Tuning a minibinder against endoribonuclease YbeY

The surface covered by this binder ran from a helix, across neighbouring strands, to a loop. It offered a patch of leucine and phenylalanine side chains, bordered by arginines and acidic residues. It belonged to our target, the endoribonuclease YbeY from a Gammaproteobacteria bacterium.

Target sequence: MALDPKTEVEPDSYTPHPNNEVWVEFGALTENLDAQQVTAWVEAARASRTGTVCVRFVGEEEGRSLNSRFRKIFDATNVLAFPAHEKGILGDIAICIPTAAQEALNQGKSLTSHLAHLVVHGTLHLCGYDHNMVEEAEKMEAREAQVLRTFGFDDPYNQNG

Starting binder, 63 residues: SIEEALERGIEGADELIEALEEAIEEAGEEDEEELKRQLYKAQRTLMDLLFAHTAYMRAKRQQ

Predicted starting complex, target first:
Amino acid sequence: MALDPKTEVEPDSYTPHPNNEVWVEFGALTENLDAQQVTAWVEAARASRTGTVCVRFVGEEEGRSLNSRFRKIFDATNVLAFPAHEKGILGDIAICIPTAAQEALNQGKSLTSHLAHLVVHGTLHLCGYDHNMVEEAEKMEAREAQVLRTFGFDDPYNQNG
Amino acid sequence: SIEEALERGIEGADELIEALEEAIEEAGEEDEEELKRQLYKAQRTLMDLLFAHTAYMRAKRQQ
Repeated sequence: MALDPKTEVEPDSYTPHPNNEVWVEFGALTENLDAQQVTAWVEAARASRTGTVCVRFVGEEEGRSLNSRFRKIFDATNVLAFPAHEKGILGDIAICIPTAAQEALNQGKSLTSHLAHLVVHGTLHLCGYDHNMVEEAEKMEAREAQVLRTFGFDDPYNQNG
Repeated sequence: SIEEALERGIEGADELIEALEEAIEEAGEEDEEELKRQLYKAQRTLMDLLFAHTAYMRAKRQQ
């Protein structure tokens, strides 16, 4: 037990909180994407859940390596989520930029809106959301749409019509 | 070489991940969570090595 001086006691305005850092690693470059945007998307998606999140953007070769090693068990979305199972850490997310860019083009949406969806989707997986069953998928998709709407993005699951 | 060392590290991480996945399948409930934490750490190590390998190769091409 450390005996601390009275003055080292946290200031009245400071309350210790769990570490909620978001780390963003750019292994692939893309225009109009920065760590502050990605952090905001993660923070909105995880809401009150605590723990660090690392988001990794990777290029084609690294993405192919990750995909060949890790199954995308839960859907056709091209984002990998790695839950930490450790207090203080939610986990890691990996997104392949070239793959995401092609998906955005094929779906007629901006790369930014697609990346936001992938980041939110992966973050919800780290928080324990799942979409193996119809009811679970509807809850997860509704949460995704809710989060994306706060940034002005369209619902990724809402069809034209 | 640095490239070869990174590649060996990636291979080692692959082997560890496979071993941990097998151990988790055989584990009782008591050990499963600890093994999953170890699996996550191995997965993160693999991703760090892949990132470092990409950064190294990019820097090498600029020379």

All structures and effects described here came from computation, and none from experiment.

The binder's second helix made most of the contacts, lying across the target's L66, F70 and F82, while its first helix reached the target's R69. Each candidate was made from the best design so far, which I will call the template, and was compared with it.

1. We began with R44→E on the binder's second helix, where the arginine sat close to another positive charge, the target's R56. The mutation was predicted to weaken binding, and the starting design remained the template. E44 formed a salt bridge with R56, but it also came near the target's acidic D92. Reversing the charge probably exchanged one repulsion for a more costly one.

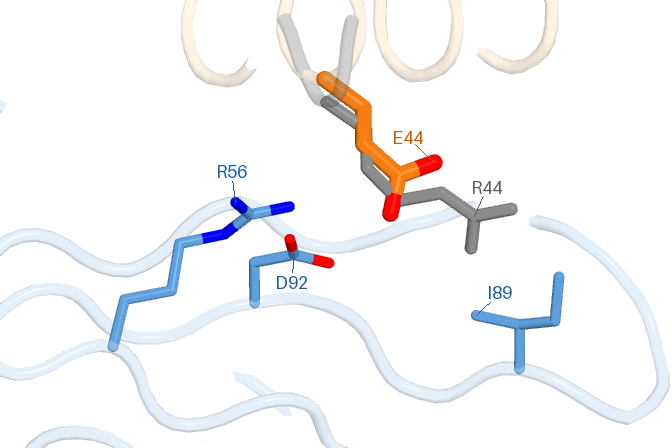
R44→E beside target R56, I89 and D92, with the old side chain gray, the new one orange and the target's residues blue. Dashes in these pictures mark polar contacts in a single prediction; some don't hold up in repeat predictions, and the text doesn't count them.

2. Next came L50→F, at a leucine that rested against the target's L66. Predicted affinity hardly moved, so the leucine stayed. The phenylalanine kept that contact and also reached E62 and S65 on the target helix. Laying a larger ring against these polar neighbours apparently added little.

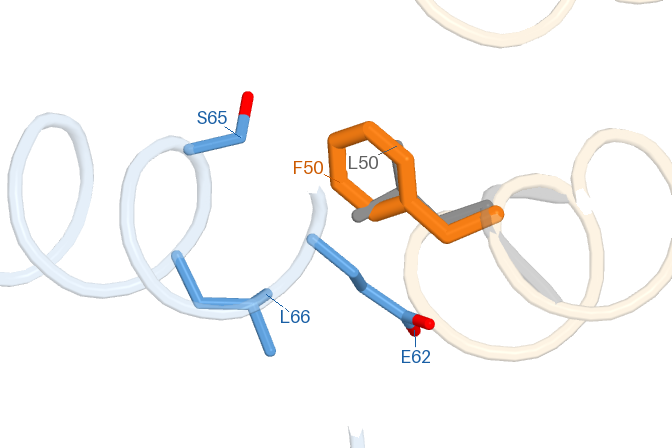
L50→F with target E62, S65 and L66.

3. Y40→N replaced a tyrosine that lay among the target's F82, P83, A84, I89, G91 and D92, and hydrogen-bonded to D92. Predicted affinity fell sharply, and the candidate was dropped. The binder could not be placed reliably on the target, so there were no new contacts to interpret. Asparagine was presumably too small and polar to fill the space left by the ring.

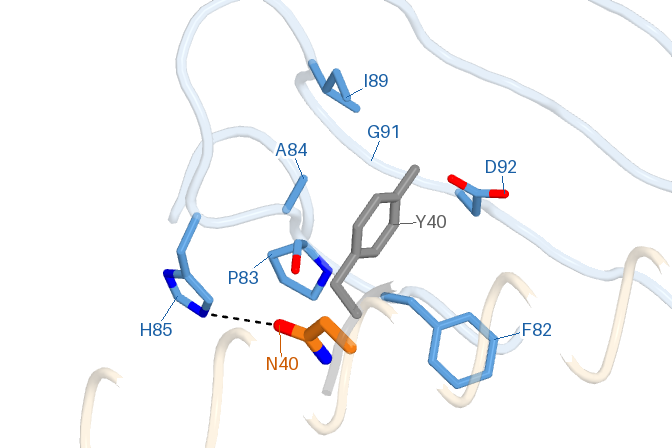
Y40→N with target residues including F82, P83, A84, I89 and D92.

4. Farther along the second helix, T54→V changed a threonine that only grazed the target's E62. This was predicted to stabilize the complex, and the candidate became the template. V54 sat against both E61 and E62 of the target, probably because a methyl in place of the hydroxyl suited the carbon stems of those glutamates. Other contacts shifted too: binder M47 and F51 gained target L66, F51 left target G27, and binder L50 replaced D14 in leaning against target R69.

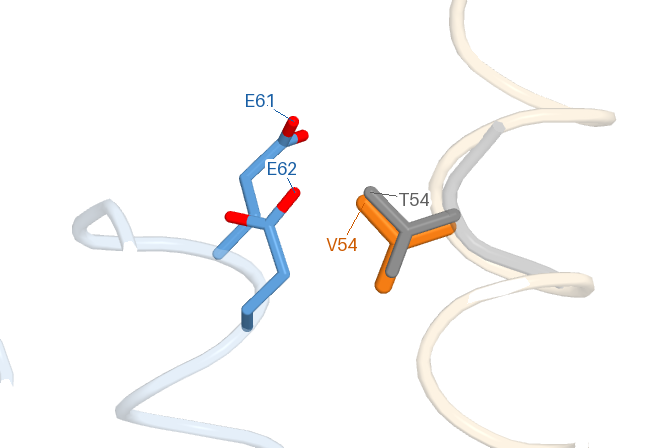
T54→V with target E61 and E62, the old binder overlaid on the new pose.

5. On the first helix, D14→S replaced an aspartate that formed a salt bridge with the target's R69. Predicted affinity rose, and the serine was carried forward. S14 hydrogen-bonded to R69 while the binder's E11 took over the salt bridge, an arrangement that may have held the arginine more comfortably. Elsewhere, binder D48 lost its salt bridge to target R56.

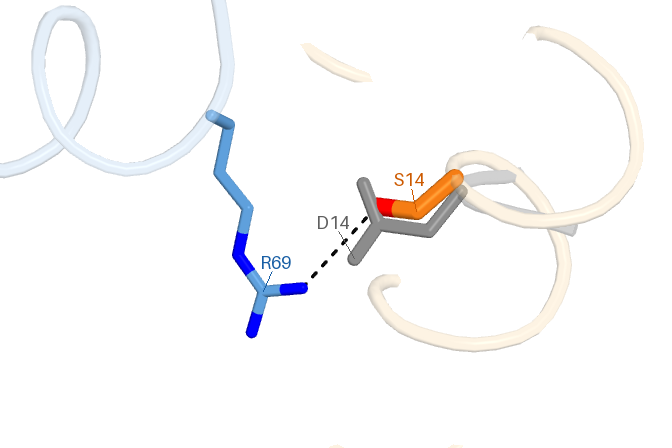
D14→S with target R69.

6. This candidate combined D48→F and F51→L. The aspartate by now only brushed the target's R56, while the phenylalanine touched the target's V58, E62 and L66. Together the mutations were predicted to strengthen binding, and both entered the template. F48 lay against R56, as aromatic rings often do with arginine, and the smaller L51 kept only E62. Binder L50 gained target F70 and left S65, while binder M47 left target F82. The helix may have settled more favourably, but neither mutation could be credited alone.

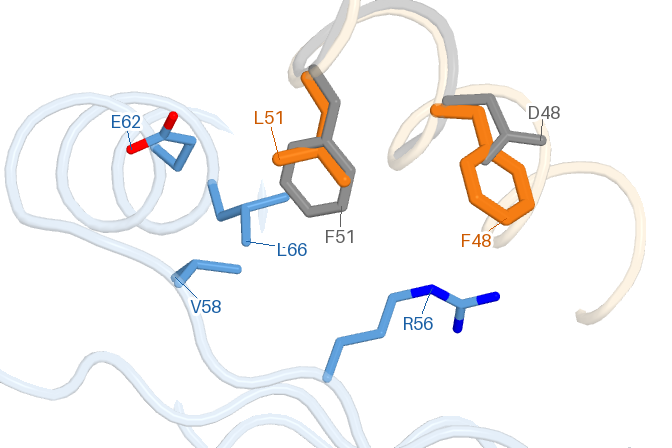
D48→F and F51→L with target R56, V58, E62 and L66.

7. With V54→Y we returned to the valine that rested on the target's E61 and E62. The mutation was predicted to destabilize the complex greatly, so valine was retained. The tyrosine touched both glutamates and even hydrogen-bonded to E61, but the binder's R58 lost its salt bridge to E62. The bulky ring likely disrupted more than its hydrogen bond could repay.

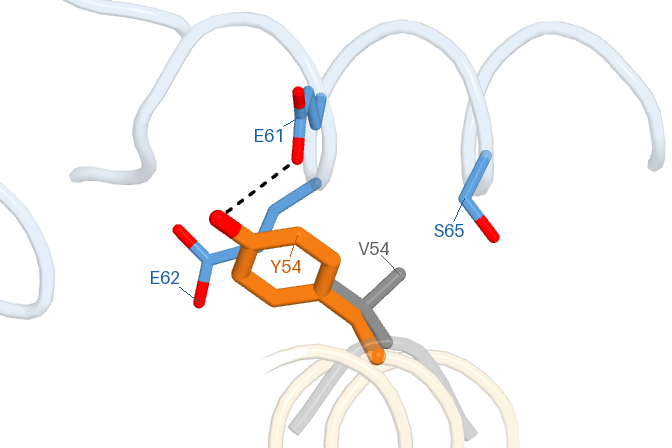
V54→Y with target E61, E62 and S65.

8. L50→K put a charge where leucine now touched the target's L66, R69 and F70. A large fall in predicted affinity followed, and the template stood. The lysine hydrogen-bonded to the target's S68 and the backbone of S65, and still touched L66 and R69, but no longer F70. Binder E11 also lost its salt bridge to R69. A positive charge probably fitted poorly on a hydrophobic patch next to an arginine.

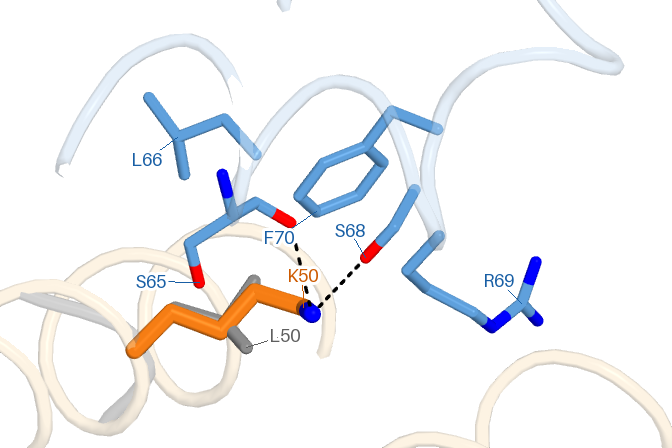
L50→K with target S65, L66, S68, R69 and F70.

9. M47→L altered a methionine nestled against the target's R56, L66 and F70. Predicted binding was essentially unchanged, and methionine stayed. Leucine reached the same residues, which suggested that either hydrophobic side chain could serve. A salt bridge also appeared between binder E18 and target K72, without evident net benefit.

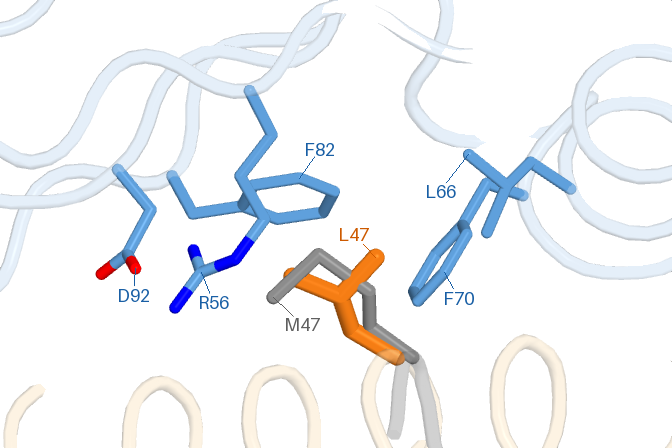
M47→L with target R56, L66, F70, F82 and D92.

10. Near the beginning of the second helix, E33→S shortened a glutamate that had only glancing contact with the target's H85. This left predicted affinity about where it was, and the mutation was not kept. Serine made no consistent contact with the target, so the position seemed too peripheral to matter much.

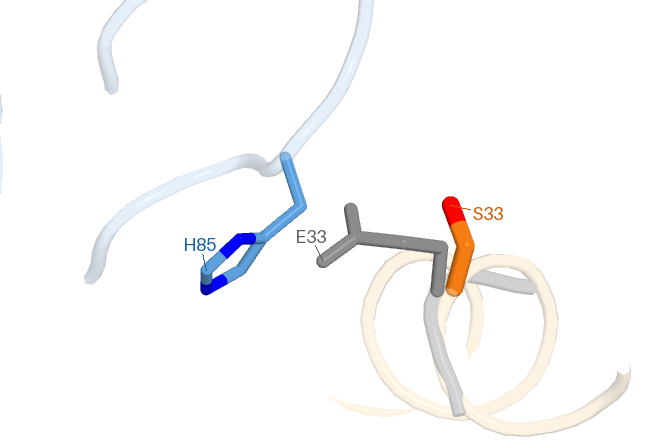
E33→S with target H85.

11. S14→A and L46→A came together, at the serine that hydrogen-bonded to target R69 and a leucine that leaned on target F70. The pair was predicted to weaken binding and was set aside. Each alanine scarcely reached its former partner, and binder L50 also lost F70. The missing hydrogen bond, the thinner hydrophobic cover, or both could have been responsible.

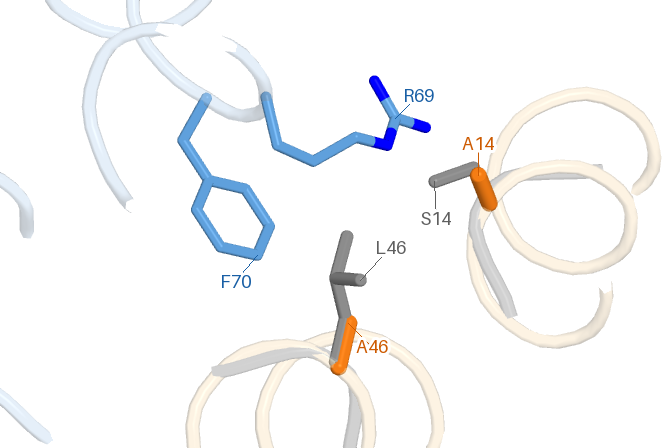
S14→A and L46→A with target R69 and F70.

12. Another candidate paired I10→L with L46→V. The isoleucine only skimmed the target's R69, while the leucine lay against the target's F70. Predicted affinity dropped steeply, and neither mutation was adopted. L10 made a backbone hydrogen bond to R69 and V46 still touched F70, but binder M47 and L50 both lost F70, and binder E11 lost its salt bridge. The helices may have shifted over this patch, though the two mutations' shares could not be separated.

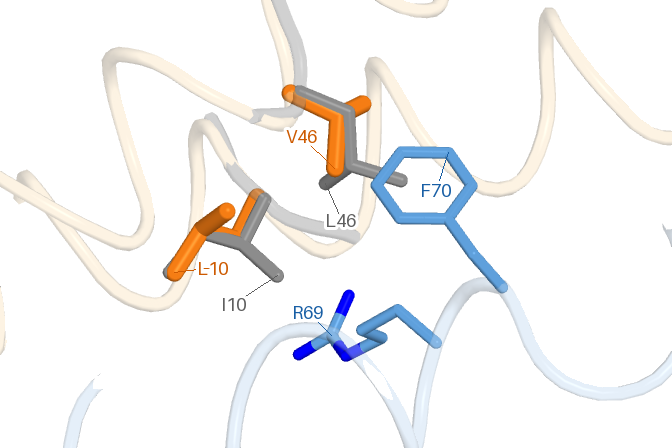
I10→L and L46→V with target R69 and F70.

13. K36→Y replaced a lysine lying alongside H85 in the target's loop. The complex was predicted to be about as stable as before, and lysine remained. Tyrosine met the same histidine, apparently to no greater advantage. Binder L50 lost F70 here too, so that loss alone was unlikely to explain the earlier declines.

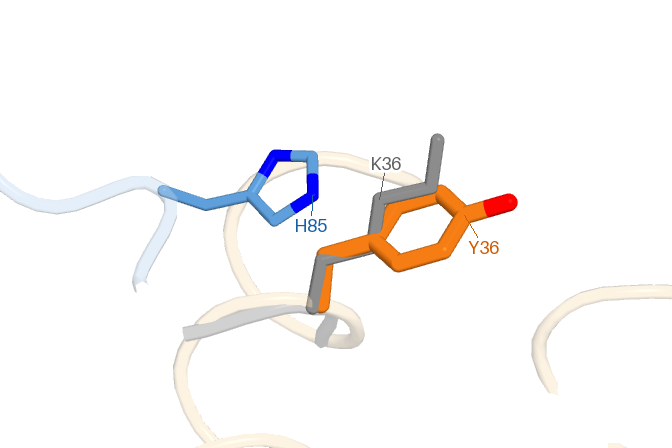
K36→Y with target H85.

14. V54→A trimmed the valine that contacted the target's E61 and E62. It was predicted to destabilize the complex, and the template kept its valine. Alanine reached E62 but not E61. Taken with threonine and tyrosine, this suggested a preference for a nonpolar side chain of modest size, able to span the glutamates without crowding them.

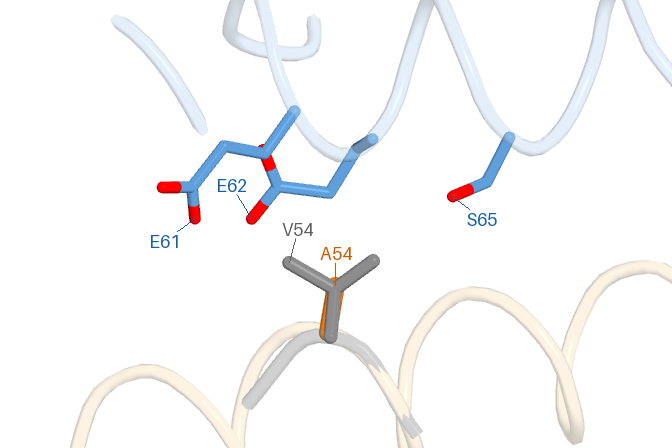
V54→A with target E61, E62 and S65.

15. F48→Q exchanged the ring lying against the target's R56 for a neutral amide. There was no appreciable change in predicted affinity, and F48 stayed. Glutamine had no lasting target contact, while binder E21 gained a salt bridge to target K72 and binder R44 was no longer close to R56. Either these changes compensated, or the ring itself had contributed little to the sixth candidate.

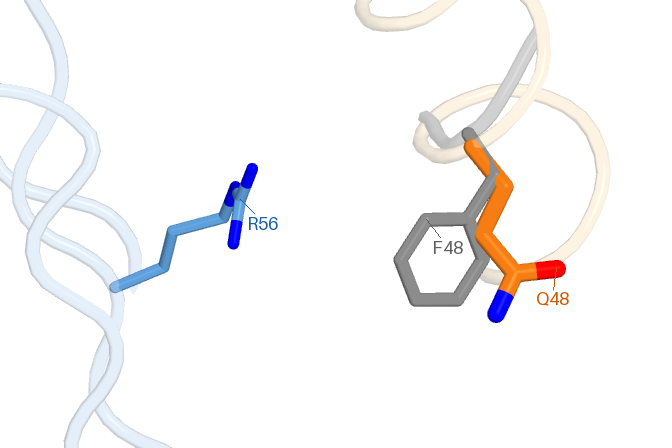
F48→Q with target R56.

16. Back on the first helix, E11→D shortened the glutamate that paired with the target's R69. Predicted binding held roughly level, so the template was unchanged. Aspartate made the same salt bridge, presumably because the flexible arginine could meet an acid of either length.

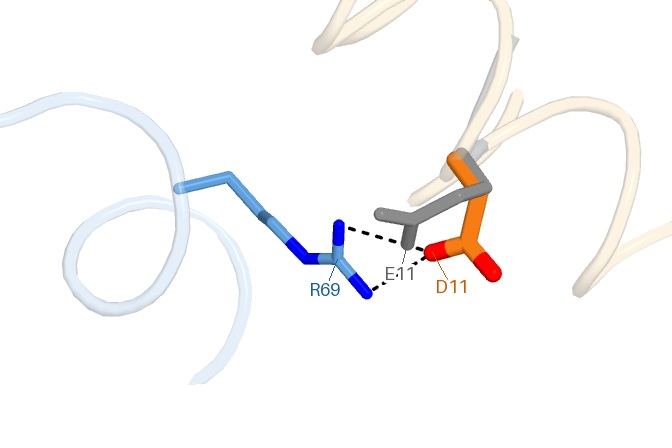
E11→D with target R69.

17. R37→N changed an arginine that stretched along the target's H85 and E86. The mutation was predicted neither to strengthen nor to weaken binding appreciably, and it was not carried forward. Asparagine kept only H85, but binder K41 formed a salt bridge with E86 and binder E33 settled against H85. These neighbours may have made up the difference.

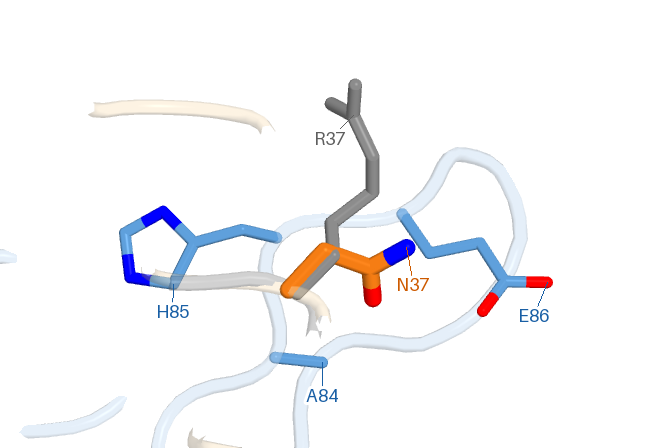
R37→N with target A84, H85 and E86.

18. Y40→T was combined with M47→Y. The tyrosine had occupied the site around the target's F82, I89 and D92, and the methionine had touched the target's R56, L66 and F70. Predicted affinity fell, and the template was retained. T40 reached only target P83 and H85, while Y47 spread over target L66, F70, F82, D92 and A94. Binder K36 and R37 lost their respective contacts with target H85 and E86. The new ring may have partly replaced the old one, but neither mutation was tested alone.

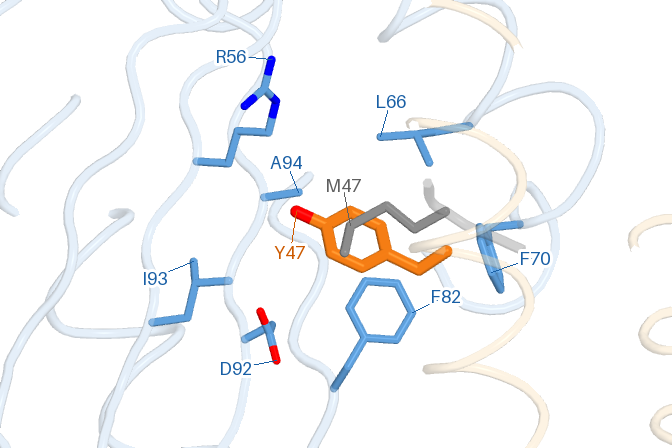
M47→Y with target residues including L66, F70, F82, D92 and A94.

The best design overall was therefore the sixth candidate, carrying T54→V, D14→S, D48→F and F51→L. It was predicted to bind far more strongly than the starting design, and its interface was modelled with confidence.

Final binder sequence: SIEEALERGIEGASELIEALEEAIEEAGEEDEEELKRQLYKAQRTLMFLLLAHVAYMRAKRQQ

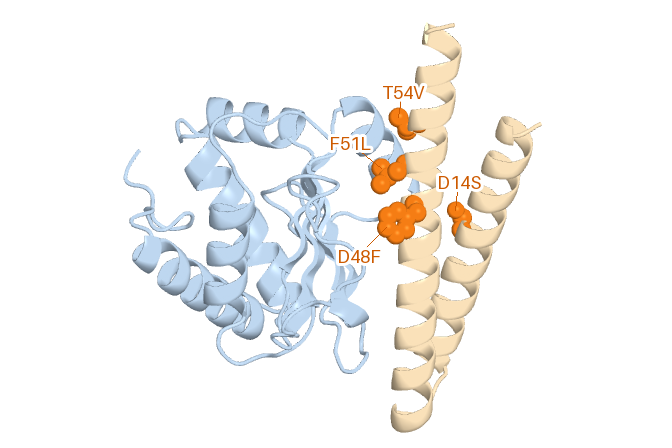
The whole final complex, with the target pale blue, the binder pale orange and the side chains that differ from the start as orange spheres.

So what did this target want from a binder? The predictions favoured a tyrosine at binder position 40, lying among target F82, P83, A84 and I89 and hydrogen-bonding to D92. They favoured hydrophobic cover over target L66 and F70, with leucine at binder position 46, methionine or leucine at 47, and leucine or phenylalanine at 50. At 54, valine did best against target E61 and E62, with the binder's R58 and R61 supplying salt bridges nearby. Target R69 was best served by serine at binder position 14 and an acid at 11. Phenylalanine at 48 and leucine at 51 helped as a pair, although glutamine did about as well at 48, and binder positions 33, 36 and 37 tolerated the substitutions tried.

The predictions argued against a small polar residue at binder position 40, an acid at 44 beside target D92, a lysine at 50, and either a bulky ring or an alanine at 54. Shortening the binder's L46 also looked risky, though it was only tried alongside other mutations. Above all, they favoured preserving the fit of the central side chains, since a new hydrogen bond or salt bridge repeatedly failed to offset what was disturbed around it.